A binder for this site on the 32 kDa subunit of replication protein A, from placental mammals, must come to terms with a largely polar surface. Two acidic side chains lie among a histidine, a tyrosine and several small residues, and covering polar groups costs them their hydrogen bonds to water. Here a nanobody is edited to address that problem. All structures and binding changes are a computational model's predictions, and none has been observed experimentally.

Target sequence: GPGSANGLTVAQNQVLNLIKACPRPEGLNFQDLKNQLKHMSVSSIKQAVDFLSNEGHIYSTVDDDHFKSTDAE

Starting nanobody: QVQLVESGGGSVQPGESLRLSCQASGRIDRILVMAWYRQAPGKQRELVARILRGGSTEYGDSAWGRFTISRDNTRNTVYLQMTSLNVEDTAVYYCNGKILYRDGPPYLEDYWGRGTQVTVSS

Numbering is sequential along each chain, without an antibody numbering scheme. At the start, the binder's CDR2 loop pairs Arg50 with target Asp71, rests Leu52 on target Glu55, Gly56 and His57, and hydrogen-bonds to target Glu55 through Ser56 and the backbones of Arg53 and Gly54. Binder Leu32 in CDR1 and Lys98, Leu100 and Leu108 in CDR3 together cover target Tyr59 and Thr70.

Every edit is in the binder, and each variant is compared with the parent sequence, the best design so far.

## Variant 1: Val33Ile

For Val33Ile in CDR1, the model expects binding to hold. Valine only grazes target Gly56 and Thr70, while the longer isoleucine settles against Thr70. Binder Leu52 meanwhile loses contact with target Gly56, so the gain may be offset. Val33 stays.

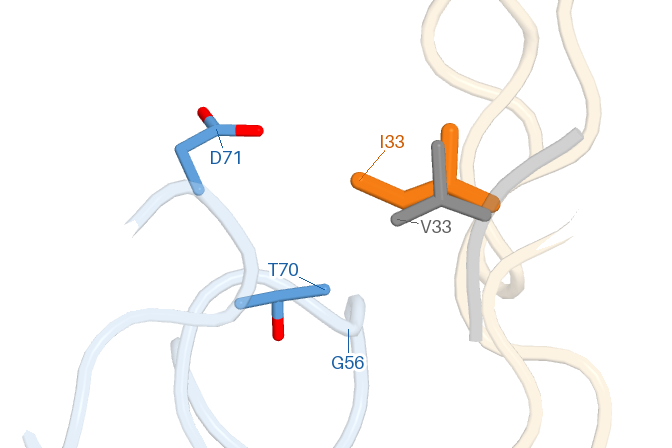
Val33Ile near target Gly56, Thr70 and Asp71, with the old side chain in gray, the new one in orange and target residues in blue. In every panel, a dashed line is a polar contact in that particular model; some don't hold up in repeat predictions, and the text doesn't count them.

## Variant 2: Gly54Arg

With Gly54Arg in CDR2, the parent sequence is predicted to remain the better binder. Glycine forms a backbone hydrogen bond with target Glu55, and the arginine variant cannot be placed reliably. A positive charge near a glutamate looks attractive, but this loop may depend on glycine's small size or backbone freedom.

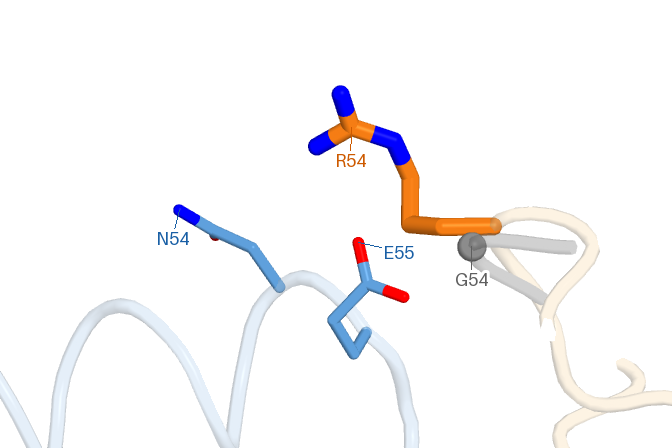
Gly54Arg beside target Asn54 and Glu55.

## Variant 3: Leu52Gly

Leu52Gly in CDR2 appears unfavorable to predicted binding. Leucine lies across target Glu55, Gly56 and His57, whereas glycine merely brushes Glu55. Binder Gly54 switches its backbone bond from target Glu55 to Asn54, and binder Ser56 leans on Glu55. These adjustments apparently cannot replace the lost nonpolar surface, and Leu52 stays.

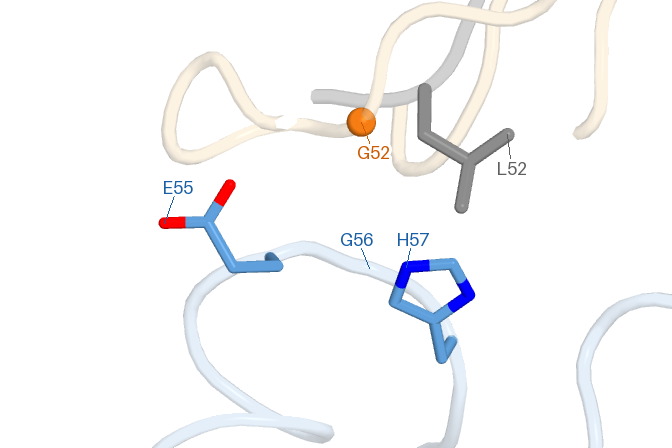
Leu52Gly with target Glu55, Gly56 and His57.

## Variant 4: Glu58Gln

Glu58Gln in CDR2 makes the nanobody bind no differently in the model. The glutamate hardly reaches target His57, and the neutral glutamine has no lasting contact. Binder Pro106 gains contact with target Ser60, while binder Ser56 loses its hydrogen bond to target Glu55. Removing this charge offers no evident benefit, so the parent sequence stands.

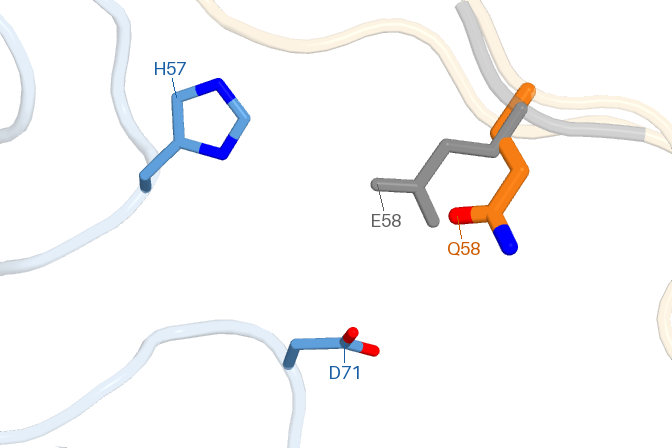
Glu58Gln near target His57 and Asp71.

## Variant 5: Arg50Gln, Gly55Arg, Ser56Thr and Leu108Phe

For Arg50Gln, Gly55Arg and Ser56Thr in CDR2 with Leu108Phe in CDR3, the model expects binding to fall sharply. No dependable complex emerges. Glutamine lacks the charge for the salt bridge to target Asp71, and the other edits add bulk beside target Glu55, Tyr59 and Thr70. Any of these could contribute, and all are discarded.

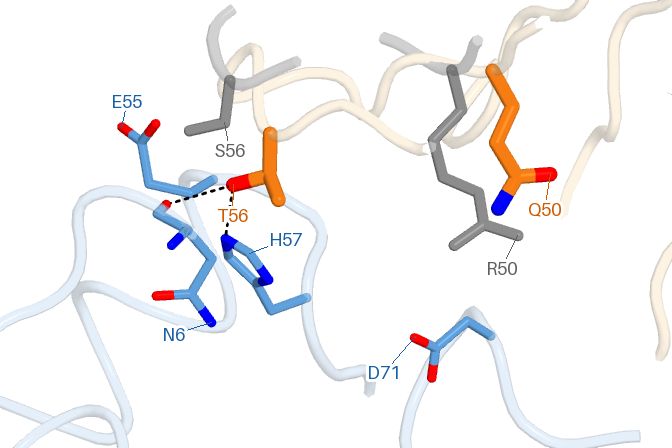
Ser56Thr and Arg50Gln with target Asn6, Glu55, His57 and Asp71.

## Variant 6: Leu52Ile, Arg53Leu, Glu58Ser and Ile99Val

If Leu52Ile, Arg53Leu and Glu58Ser in CDR2 go ahead with Ile99Val in CDR3, the parent sequence is expected to bind better. Binder Ile52 keeps target Gly56 and His57 but loses Glu55, and the hydrogen bonds to Glu55 from binder positions 53 and 56 disappear. Binder Ser58 and Val99 make no stable contact, though Val33 gains target Thr70. The looser hold on Glu55 may matter, but no single edit can be blamed. The set is dropped.

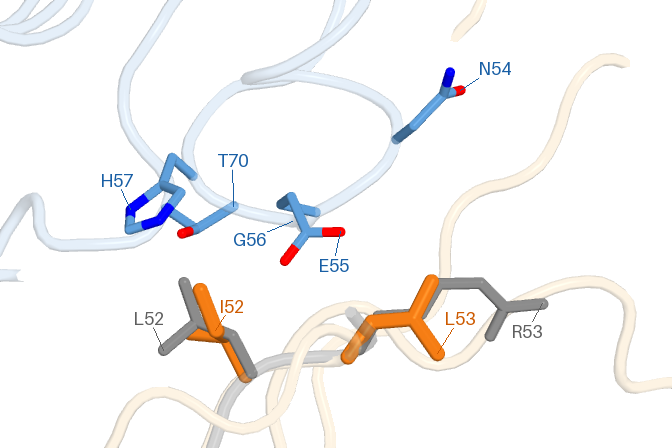
Leu52Ile and Arg53Leu with target Asn54, Glu55, Gly56, His57 and Thr70.

## Variant 7: Leu32Ile

Leu32Ile in CDR1 seems inconsequential for predicted binding. Leucine touches target Tyr59 and Thr70, while isoleucine, branched closer to the backbone, keeps only Thr70. Binder Arg50 gains a hydrogen bond to target Thr70 as binder Arg53 loses its backbone bond to target Glu55. The trade looks even, and Leu32 stays.

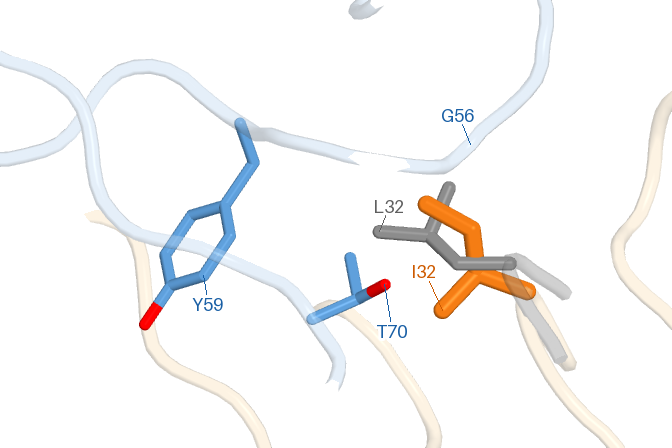
Leu32Ile with target Gly56, Tyr59 and Thr70.

## Variant 8: Leu52Asn

Leu52Asn makes the nanobody bind worse in the model and is rejected. Asparagine keeps contact with target His57 and hydrogen-bonds to target Thr70 and the Gly56 backbone. Binder Leu32 and Val33 also gain contacts, but the salt bridge from binder Arg50 to target Asp71 and the bond from binder Ser56 to target Glu55 both vanish. New hydrogen bonds can be a poor bargain when they replace nonpolar packing and disturb their neighbors.

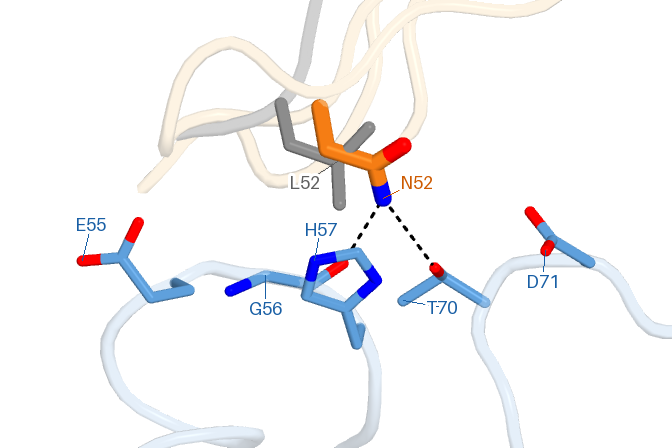
Leu52Asn with target Glu55, Gly56, His57, Thr70 and Asp71.

## Variant 9: Leu32Pro

For Leu32Pro, the model expects binding to hold. The nanobody shifts, and proline meets target Gly56 instead of Tyr59 and Thr70. Binder Arg53 bonds to the target Asn54 backbone and binder Pro106 reaches target Ser60, while the Asp71 salt bridge and some CDR2 contacts with target Glu55 and Gly56 are lost. The contacts do not explain why so much change evens out. The parent sequence is retained.

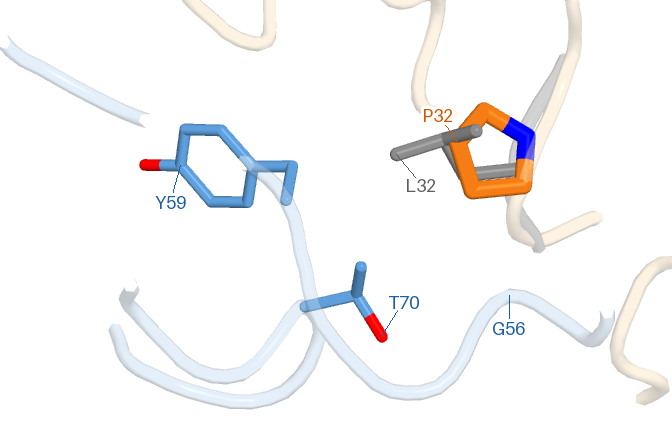
Leu32Pro with target Gly56, Tyr59 and Thr70.

## Variant 10: Leu52Phe

With Leu52Phe, the parent sequence is predicted to be outperformed. Where leucine spreads over three target residues, phenylalanine concentrates on His57, plausibly because a broad aromatic ring packs well against histidine. Binder Ser56 moves its hydrogen bond from target Glu55 to His57. Binder Leu32 trades target Tyr59 for Gly56, and binder Val33 gains target Thr70. This variant becomes the parent sequence.

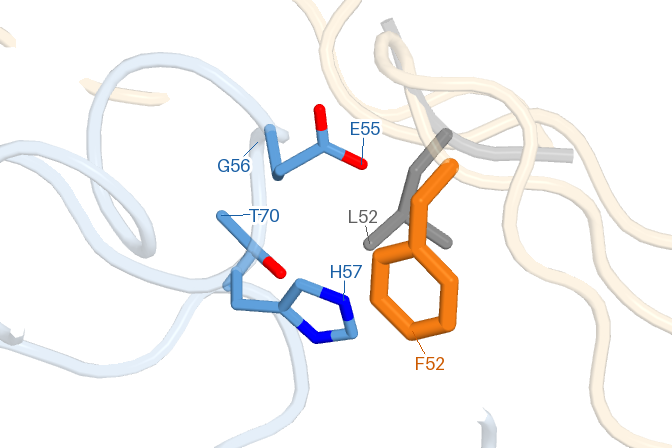
Leu52Phe with target Glu55, Gly56, His57 and Thr70.

## Variant 11: Leu32Val, Arg50Lys, Ser56Tyr and Thr57Ile

Leu32Val in CDR1 with Arg50Lys, Ser56Tyr and Thr57Ile in CDR2 appears favorable to predicted binding. Binder Tyr56 replaces serine's hydrogen bond with packing across target Asn6, Gly7 and His57. Binder Lys50 preserves the salt bridge to target Asp71, Val32 keeps target Gly56 and Thr70, and Ile57 stays out of contact.

Binder Phe52 now also reaches target Asp71 and Pro106 reaches target Ser60, while binder Val33 and Lys98 leave target Thr70. The tyrosine's wider coverage is a plausible cause, but credit belongs to the group. All four edits enter the parent sequence.

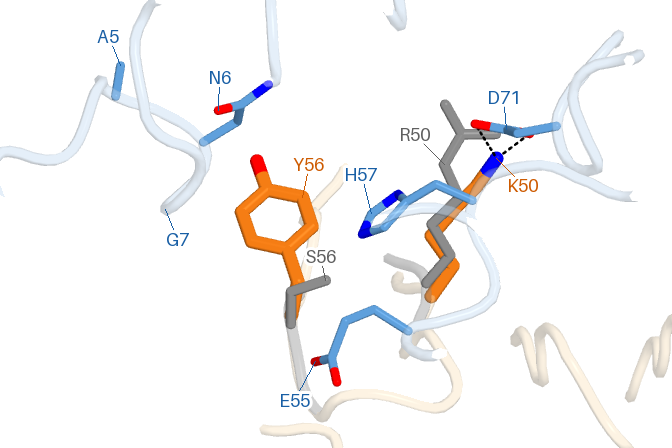
Ser56Tyr and Arg50Lys with target Asn6, Gly7, Glu55, His57 and Asp71.

## Variant 12: Arg30Lys, Lys50Arg, Phe52Ile and Arg53Leu

Arg30Lys in CDR1 with Lys50Arg, Phe52Ile and Arg53Leu makes the nanobody bind far worse in the model. The salt bridge survives, and binder position 30 loses only a faint touch on target Asn54. Binder Ile52 keeps target His57 but exchanges Asp71 for Gly56, and binder Leu53 rests on target Glu55 and Gly56 without the backbone bond. Binder Val32, Tyr56 and Pro106 each lose a contact. Removing the ring at 52 is one suspect, and the set is dropped.

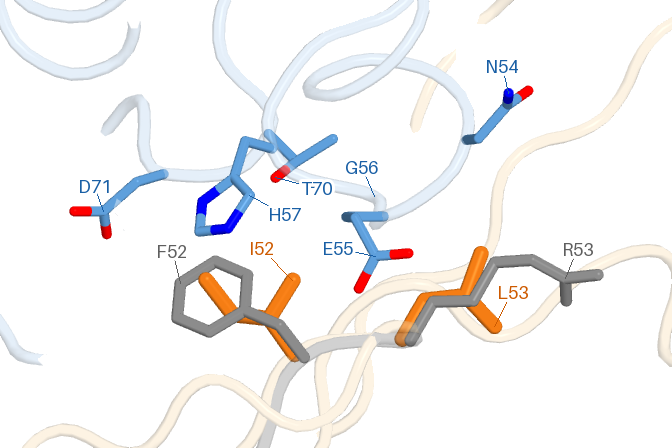
Phe52Ile and Arg53Leu with target Glu55, Gly56, His57 and Asp71.

## Variant 13: Arg30Ile, Val32Ile, Phe52Ala and Tyr56Ala

For Arg30Ile, Val32Ile, Phe52Ala and Tyr56Ala, the model expects a steep fall in binding. It finds no convincing placement. The two alanines remove both rings from target His57, which seems a likelier cause than the CDR1 edits, although this variant cannot separate them. The parent sequence stands.

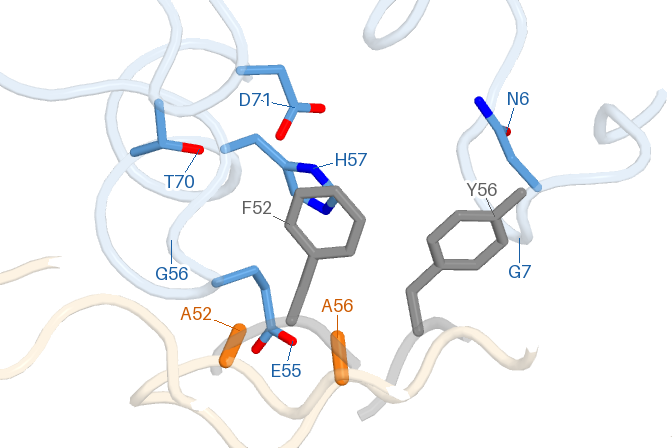
Tyr56Ala and Phe52Ala with target Asn6, Gly7, His57 and Asp71.

## Variant 14: Gly54Ser, Tyr56Trp, Pro106Leu and Asp110Asn

If Gly54Ser and Tyr56Trp go ahead with Pro106Leu and Asp110Asn in CDR3, the parent sequence is predicted to be much the better binder. The new contacts are too uncertain to read. The edits alter the glycine bonded to target Glu55, enlarge the ring on target His57 and replace the proline on target Ser60, while binder Asp110 has no regular contact to lose. The cause is unresolved, and none is kept.

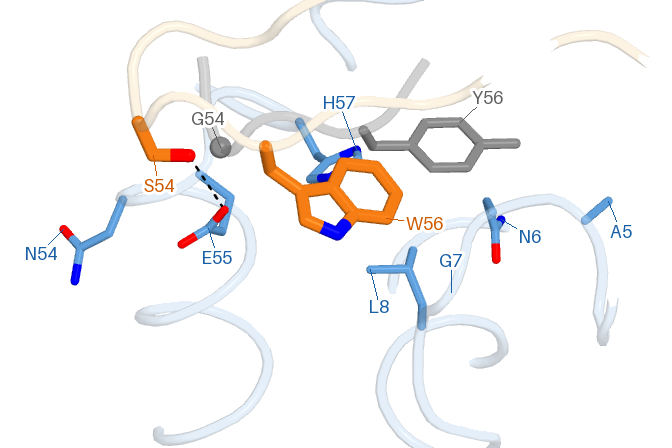
Tyr56Trp and Gly54Ser with target Asn6, Gly7, Glu55 and His57.

## Variant 15: Phe52Pro

Phe52Pro appears strongly unfavorable to predicted binding and is rejected. Phenylalanine covers target His57 and Asp71, whereas the proline variant has no trustworthy bound arrangement. Proline has little reach and restricts the backbone, so it may both remove packing and distort CDR2.

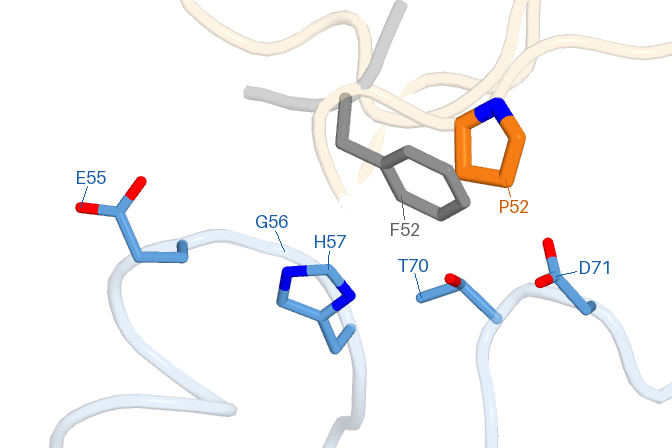
Phe52Pro with target Gly56, His57, Thr70 and Asp71.

## Variant 16: Lys50Arg, Phe52Leu, Arg53Ser and Glu58Ser

Together, Lys50Arg, Phe52Leu, Arg53Ser and Glu58Ser make the nanobody bind far worse in the model. The salt bridge persists, and binder Ser58 removes a negative charge near target Asp71. However, binder Leu52 gives up target Asp71 for Gly56, Ser53 loses the backbone bond to target Glu55, and Val32, Tyr56 and Pro106 each shed a contact. The resemblance to variant 12 again suggests a need for the ring, though both also restore Arg50 and alter position 53. The set is discarded.

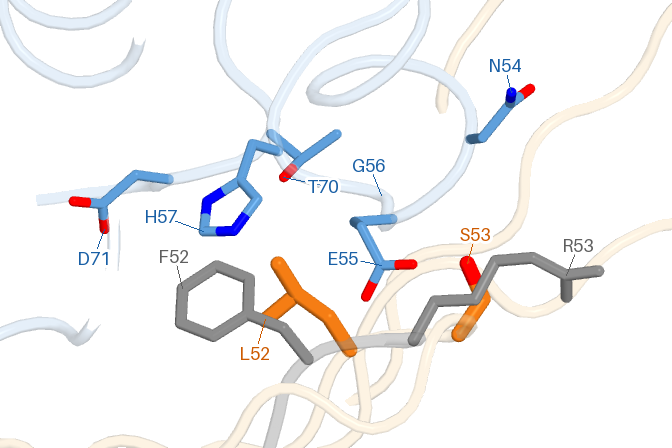
Phe52Leu and Arg53Ser with target Glu55, Gly56, His57 and Asp71.

## Variant 17: Arg30Leu, Gly54Arg, Tyr56Thr and Glu58Ser

For Arg30Leu, Gly54Arg, Tyr56Thr and Glu58Ser, the model expects binding to drop markedly. Binder Arg54, Gly55 and Thr56 all hydrogen-bond to target Glu55, and Thr56 also bonds to target His57. Binder Phe52 moves from target Asp71 toward Glu55 and Gly56, Val32 and Pro106 lose contacts, and Leu30 and Ser58 sit clear of the target. The extra polar bonds apparently cannot compensate for the altered packing, so the parent sequence stands.

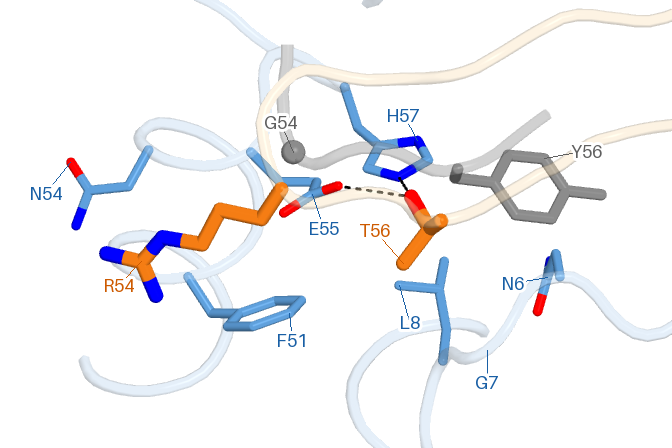
Tyr56Thr and Gly54Arg with target Gly7, Asn54, Glu55 and His57.

## Variant 18: Arg53Leu

With Arg53Leu alone, the parent sequence is predicted to be outperformed. Arginine lies against target Glu55 and forms a backbone bond with it, while leucine only skims target Asn54, Glu55 and Gly56. The contacts do not account for the gain. The edit is kept, and its presence in variants 6 and 12 shows how a losing group can conceal a useful change.

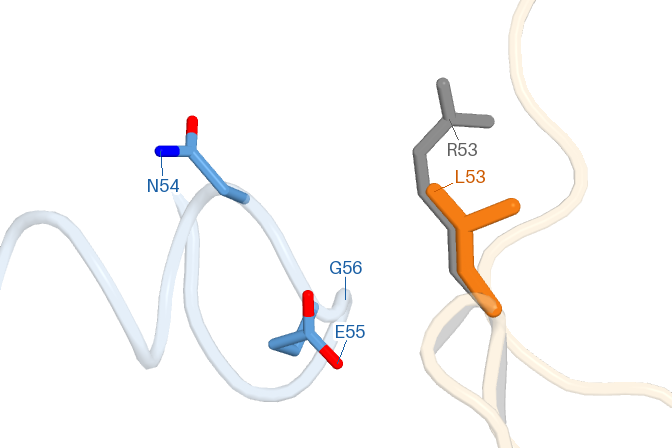
Arg53Leu beside target Asn54, Glu55 and Gly56.

## The resulting design

Variant 18 is the best overall, carrying Leu32Val, Arg50Lys, Leu52Phe, Arg53Leu, Ser56Tyr and Thr57Ile. It is predicted to bind far better than the starting nanobody, and its interface is modelled with confidence.

Final sequence: QVQLVESGGGSVQPGESLRLSCQASGRIDRIVVMAWYRQAPGKQRELVAKIFLGGYIEYGDSAWGRFTISRDNTRNTVYLQMTSLNVEDTAVYYCNGKILYRDGPPYLEDYWGRGTQVTVSS

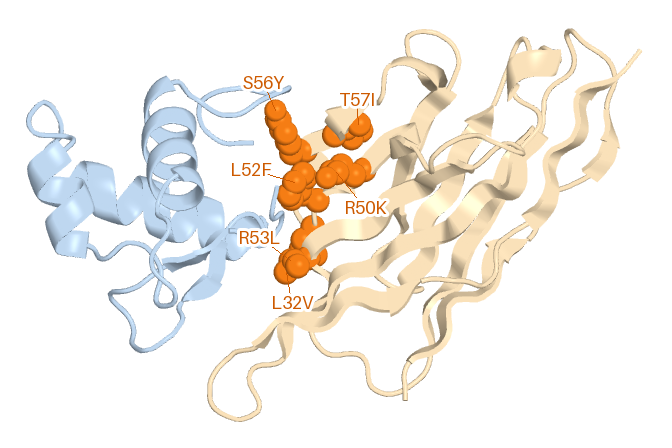
The whole final complex, with the target in pale blue, the binder in pale orange and side chains that differ from the start as orange spheres.

## What the target wants

The predictions favor aromatic packing around target His57. Binder Phe52, which also touches target Asp71, has the clearest support. Binder Tyr56 extends the coverage to target Gly7 and Leu8, although it is never tested alone. Around this pair, the favored design has a positive residue at binder position 50 for target Asp71, glycine at 54 for the backbone bond to target Glu55, and leucine at 53.

Binder position 32 tolerates several nonpolar side chains, with valine lying on target Gly56 and Thr70. Binder Leu100 and Leu108 supply nonpolar cover for target Tyr59 throughout the improvement, though their individual importance is unresolved. Binder Glu58 remains near target Asp71 despite the like charge, and no variant replacing it comes out ahead.

The predictions argue against small, polar or proline residues at binder position 52, against replacing Gly54, and against trading ring packing for extra hydrogen bonds to this polar surface.